# Antibody side chains against a polymerase nucleotidyl transferase domain-containing protein

The target protein: MAMTEEGLIEEAGRRLTAAAPDADIILFGSRARGEARPDSDLDLLVIEPDFARRGEEYGRLRKELRGLDVAIDLVIYRRREAEEWGDVPGSFLNRVLGEGRVLAGT

The starting antibody Fv: VH: QVQLVQSGAEVKKPGSSVKVSCKASGYNSDLPSANWVRQAPGQGLEYLGIILVSYQIANYNEKFKGRVTITADKSTSTAYMELSSLRSEDTAVYYCARRNLTESFFARAMAVWGQGTMVTVSS VL: DVVMTQSPLSLPVTLGQPASISCRSSQSLLNSGGNSQLYWFQQRPGQSPRRLIYQVSNRDSGVPDRFSGSGSGTDFTLKISRVEAEDVGVYYCMQLGETGYTFGQGTKLEIK

Numbering is sequential along each chain. Every structure and outcome here comes from computation, with nothing measured.

The site centres on target residues 79–102. An acidic patch of Glu83, Glu84 and Asp87 adjoins Trp85, Val88 and Pro89, while Ile26, Ile47, Leu97 and Val102 offer a nonpolar surface. Each design is compared with the incumbent, the best so far, and a swap is carried forward only where stated.

## Light-chain G100I

Gly100 of CDR-L3 grazes target Pro89. Owing to G100I, the complex is predicted to weaken. No reliable pose emerges, but a branched side chain may crowd the loop or restrict a backbone that needs glycine's freedom.

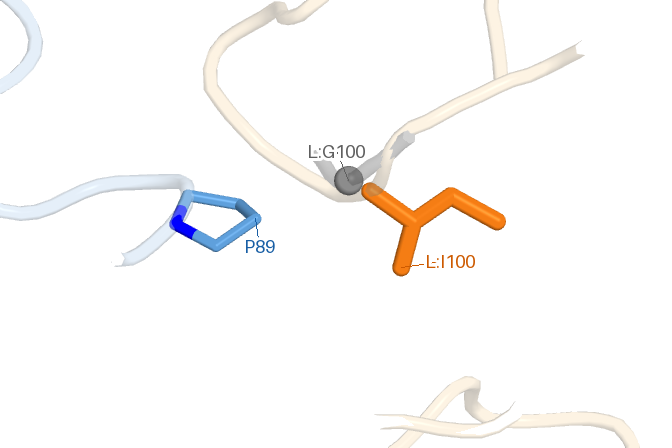
Light-chain G100I beside target Pro89, with the old side chain gray, the new one orange and the target blue. These views use one predicted model apiece and draw its polar contacts as dashes; the discussion ignores those that don't recur across predictions.

## Heavy-chain L52W

Leu52 of CDR-H2 rests against target Glu84, Trp85 and Val88. Under L52W, predicted affinity falls sharply. The antibody cannot be placed with confidence, which suggests that the site has no room for an indole ring.

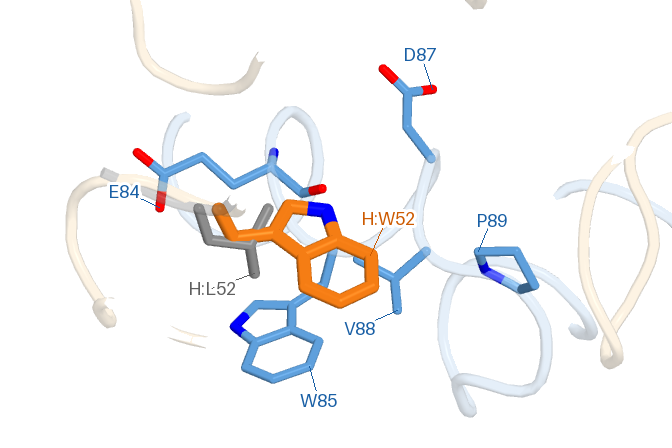
Heavy-chain L52W laid onto the incumbent's pose, with target Glu84, Trp85 and Val88.

## Heavy-chain F106A

Phe106 of CDR-H3 lies against target Ile26, Leu97 and Val102. F106A is expected to make a far worse binder. No dependable complex results, probably because a methyl group cannot cover the hydrophobic surface that the ring buries.

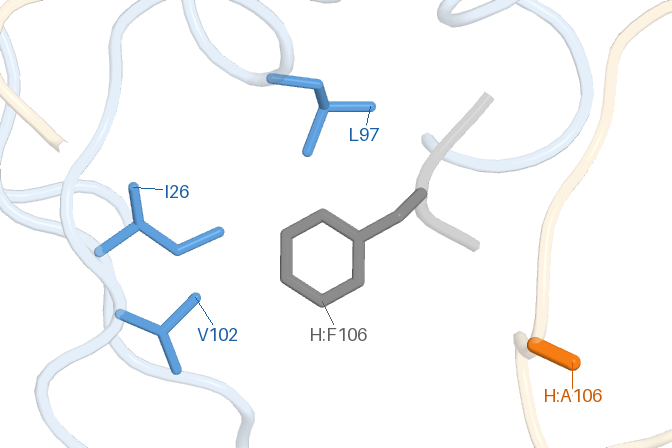
Heavy-chain F106A laid onto the incumbent's pose, with target Ile26, Leu97 and Val102.

## Light-chain N35Y

Asn35 of CDR-L1 hydrogen-bonds to the backbone of target Gly100. The thing to know about N35Y is that it weakens the modelled interaction. Its contacts are uncertain, though tyrosine may be too large to sit so near the target's backbone.

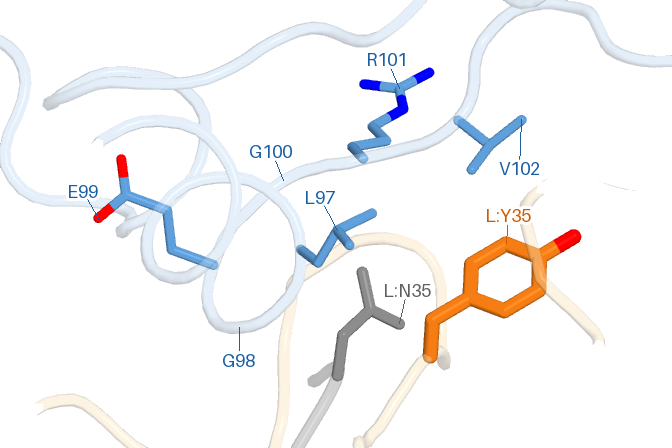
Light-chain N35Y with target Leu97 through Val102.

## Heavy-chain Y55E

Tyr55 of CDR-H2 leans on target Glu84 and Trp85. Owing to Y55E, the computed complex strengthens, and this design becomes the incumbent.

Glutamate keeps the Trp85 contact. Heavy-chain Ile50 now reaches target Val88 and light-chain Asn31 reaches target Gly98, while light-chain Glu98 loses its packing against target Gly90. The new carboxylate sits near the like charge of target Glu84, so local chemistry does not explain the gain. A small resettling of the interface might.

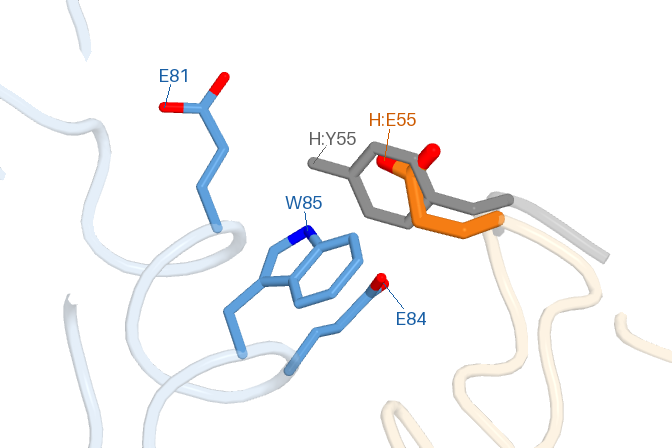
Heavy-chain Y55E with target Glu81, Glu84 and Trp85.

## Heavy-chain R99E

Arg99 of CDR-H3 lies along target Glu83 and forms a salt bridge with Asp87. Under R99E, expected affinity drops steeply. No credible pose remains, presumably because the swap replaces an ion pair with repulsion at the acidic patch.

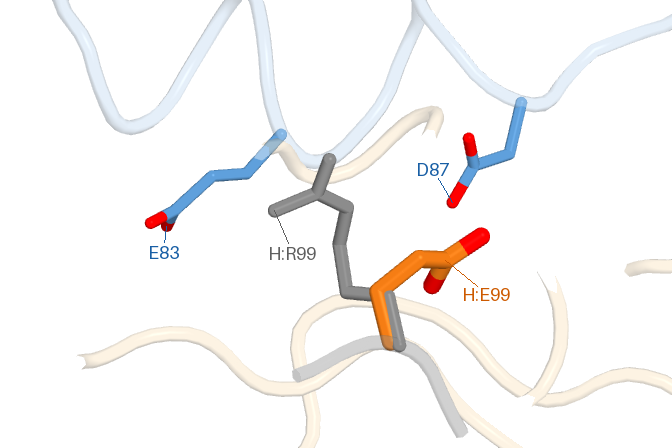
Heavy-chain R99E laid onto the incumbent's pose, with target Glu83 and Asp87.

## Heavy-chain L101K

Leu101 of CDR-H3 contacts target Glu83. The prediction marks L101K as probably a worse binder. Lysine might seem a natural partner for that glutamate, but it ends up near target Arg80. Repulsion and lost packing are the likely costs.

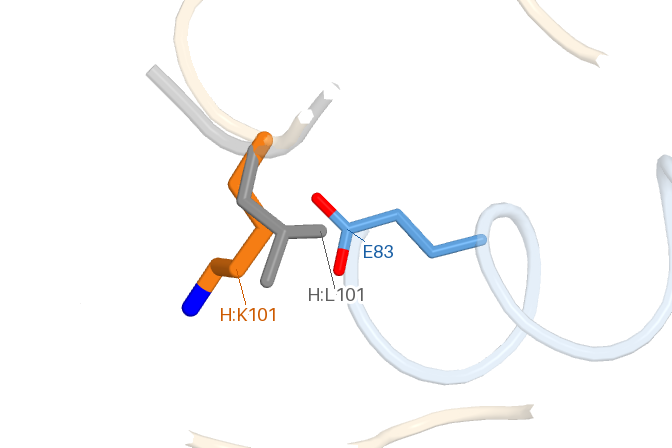
Heavy-chain L101K with target Glu83.

## Heavy-chain S33E

Ser33 of CDR-H1 just brushes target Glu83. Owing to S33E, the modelled complex weakens greatly. Its geometry is unresolved, but the swap plausibly pushes a longer, negative side chain toward target Glu83 and Asp87.

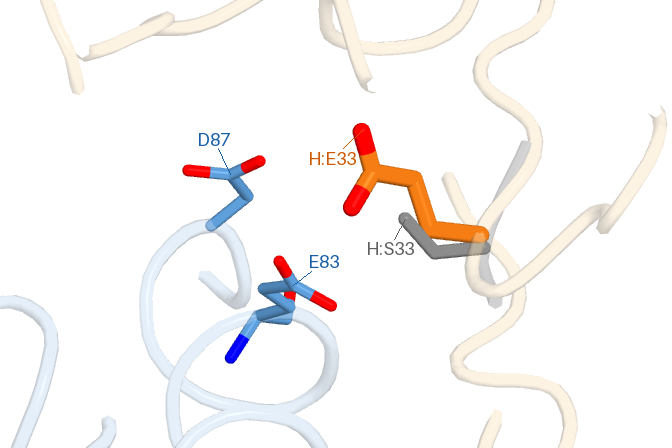
Heavy-chain S33E laid onto the incumbent's pose, with target Glu83 and Asp87.

## Heavy-chain F105L

Phe105 of CDR-H3 sits among target Ile47, Arg79, Ala82, Glu83 and Leu97. Under F105L, predicted affinity goes up, and the swap joins Y55E in the incumbent.

Leucine keeps all those partners except Arg79, while heavy-chain Arg108 loses touch with target Leu97. Added contact does not account for the result, so the smaller hydrophobe may simply fit with less strain.

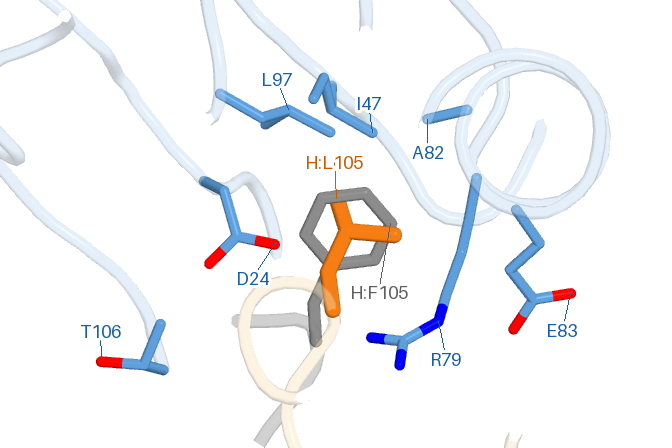
Heavy-chain F105L with target Ile47, Arg79, Ala82, Glu83 and Leu97.

## Light-chain N35L

Light-chain Asn35 still bonds to the backbone of target Gly100. N35L is computed to be a roughly neutral change. Leucine gives up the bond and only skims target Gly98 and Gly100, while heavy-chain Arg108 regains target Leu97. The bond appears dispensable, or its loss is offset.

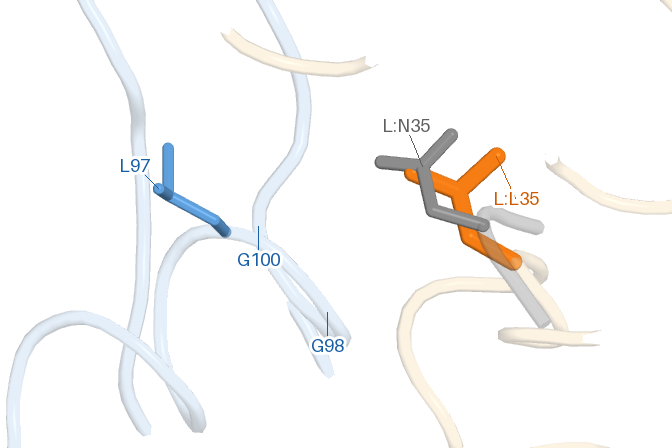
Light-chain N35L with target Leu97, Gly98 and Gly100.

## Light-chain N35H

Histidine now replaces the same asparagine, the partner of target Gly100. N35H leaves the predicted interaction about where it was. As with leucine, contact with target Gly98 and Gly100 is faint, and heavy-chain Arg108 meets target Leu97. Size therefore seems a better explanation for tyrosine's result than a missing hydrogen bond.

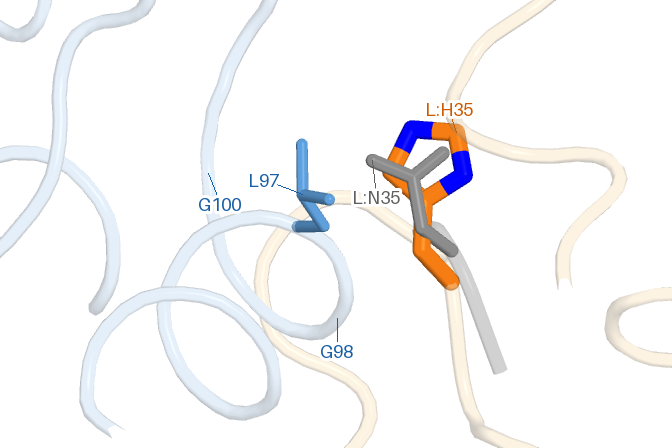
Light-chain N35H with target Leu97, Gly98 and Gly100.

## Heavy-chain L105N

The incumbent's Leu105 nestles against target Ile47, Ala82, Glu83 and Leu97. Owing to L105N, the complex is expected to weaken severely. No convincing pose is found. Asparagine is close to leucine in size, so the likely penalty is a polar amide in largely nonpolar surroundings.

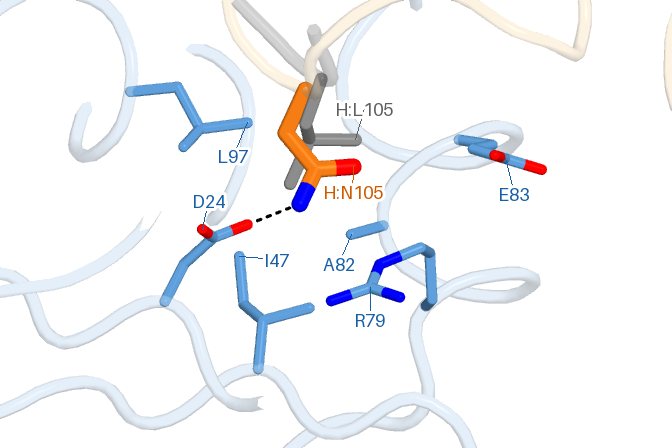
Heavy-chain L105N with target Ile47, Ala82, Glu83 and Leu97.

## Light-chain L96Q

Leu96 of CDR-L3 makes glancing contact with target Asp87, Pro89 and Asn94. Under L96Q, computed affinity holds steady. Glutamine hydrogen-bonds to target Asn94, and light-chain Gln37 to the backbone of target Gly98. However, light-chain Ser32 and Asn35 lose their bonds to the target backbone at Ala32 and Gly100. The gains and losses seem to cancel.

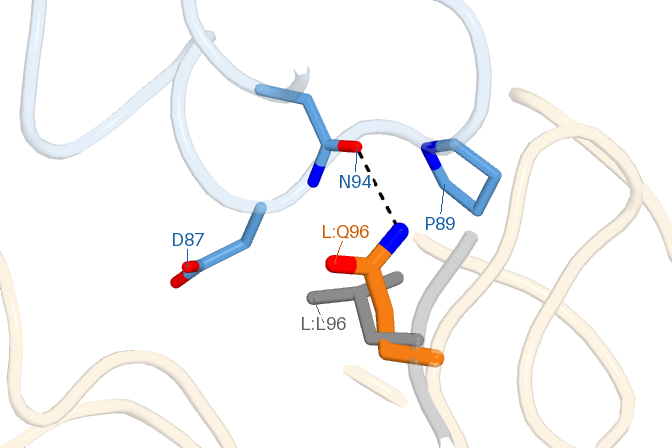
Light-chain L96Q with target Asp87, Pro89 and Asn94.

## Heavy-chain R99L

In the incumbent, Arg99 pairs with target Asp87, rests on Glu83 and hydrogen-bonds to that glutamate's backbone. R99L is predicted to give a much poorer binder. Its placement is uncertain. Since an uncharged replacement also fares badly, arginine's own polar contacts probably matter, beyond any repulsion that glutamate adds.

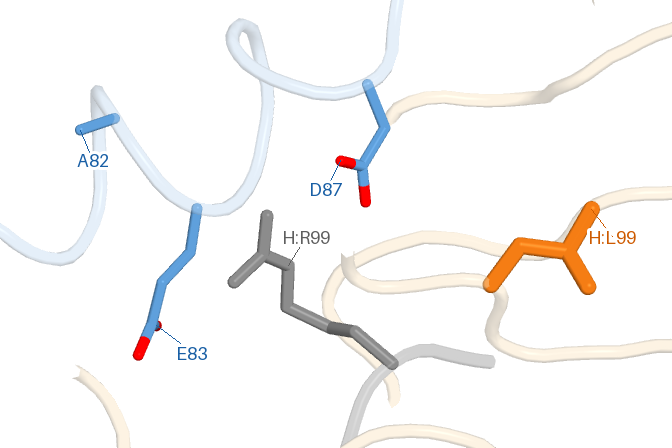
Heavy-chain R99L laid onto the incumbent's pose, with target Ala82, Glu83 and Asp87.

## Heavy-chain S104H

Ser104 of CDR-H3 lightly touches target Arg79 and Thr106. The point about S104H is that it weakens the modelled interaction. Histidine lies against target Thr106 and bonds to its backbone, while heavy-chain Arg108 and light-chain Leu96 gain packing. Yet heavy-chain Glu103 loses its backbone hydrogen bond to target Arg79, and light-chain Gln37 its packing against target Gly98. Contact with the target's possibly mobile terminus may be poor compensation.

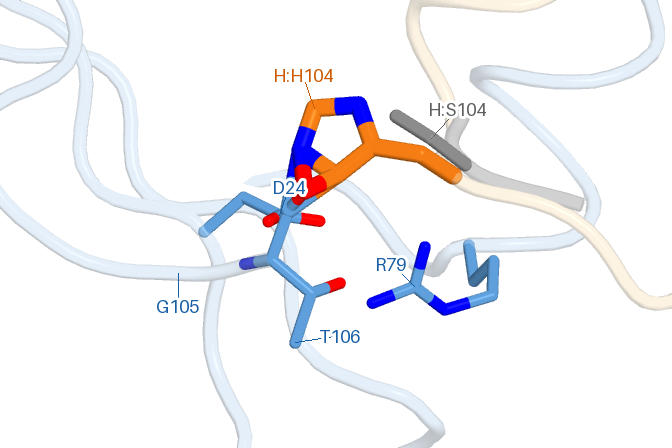
Heavy-chain S104H with target Asp24, Arg79, Gly105 and Thr106.

## Heavy-chain L52A

Heavy-chain Leu52 still contacts target Glu84, Trp85 and Val88. Owing to L52A, the predicted complex strengthens greatly, and the swap enters the incumbent.

Alanine keeps Glu84 and Trp85. Heavy-chain Pro32 and Ser33 now close against target Glu84, and heavy-chain Val53 offers it a backbone hydrogen bond. Some contacts with target Glu83, Val88 and Ala32 are lost. Taken with tryptophan's result, this suggests that bulk here holds Glu84 away from the surrounding antibody loops.

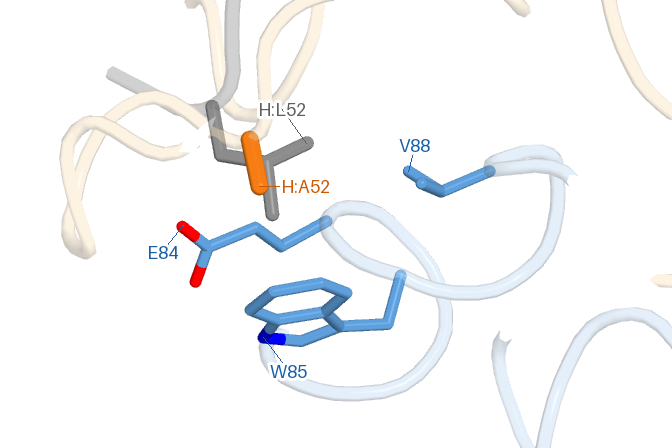
Heavy-chain L52A with target Glu84, Trp85 and Val88.

## Heavy-chain P32R

Pro32 of CDR-H1 sits against target Glu83 and Glu84. Under P32R, expected affinity is essentially unchanged. Arginine forms a salt bridge with target Glu83 and contacts Arg80, but leaves Glu84. The ion pair may only repay the lost packing and rigidity.

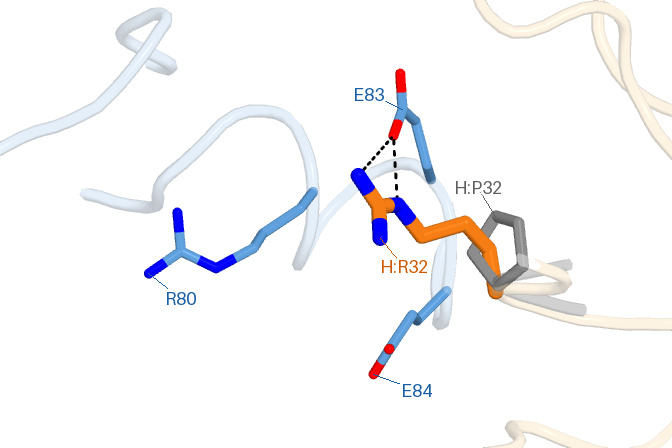
Heavy-chain P32R with target Arg80, Glu83 and Glu84.

## The resulting design

The best design of the series: VH: QVQLVQSGAEVKKPGSSVKVSCKASGYNSDLPSANWVRQAPGQGLEYLGIIAVSEQIANYNEKFKGRVTITADKSTSTAYMELSSLRSEDTAVYYCARRNLTESLFARAMAVWGQGTMVTVSS VL: DVVMTQSPLSLPVTLGQPASISCRSSQSLLNSGGNSQLYWFQQRPGQSPRRLIYQVSNRDSGVPDRFSGSGSGTDFTLKISRVEAEDVGVYYCMQLGETGYTFGQGTKLEIK

It carries heavy-chain L52A, Y55E and F105L. Its interface is modelled with confidence, and it is predicted to bind far better than the starting antibody.

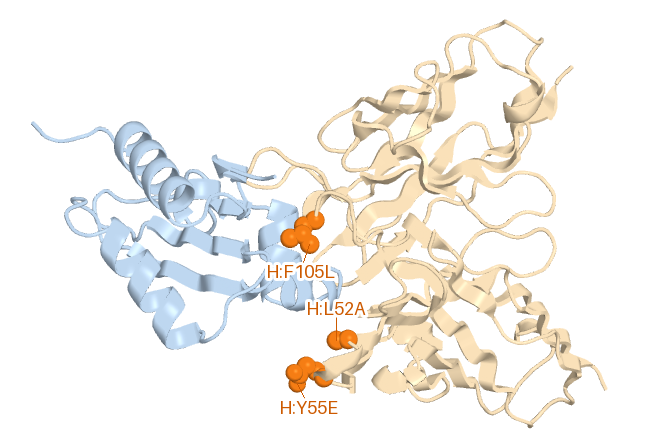
The whole final complex, target pale blue and antibody pale orange, with side chains that differ from the start as orange spheres.

## What the target wants

At the acidic patch, the predictions favor arginine at heavy-chain 99, paired with target Asp87. They also favor a small residue at heavy-chain 52, where alanine appears to let target Glu84 bond with the backbone of heavy-chain 53–55. Glutamate is preferred to tyrosine at heavy-chain 55, for unclear reasons.

On the nonpolar surface, they favor hydrophobes: phenylalanine at heavy-chain 106, and leucine over phenylalanine at 105. Light-chain 35 accepts medium-sized residues, while new polar contacts at light-chain 96 or heavy-chain 32 bring no clear benefit.

In the heavy chain, the predictions argue against bulk at 52, glutamate at 33, losing Arg99, lysine at 101, histidine at 104, a polar residue at 105 and truncation at 106. In the light chain, they favor keeping Gly100 and avoiding tyrosine at 35.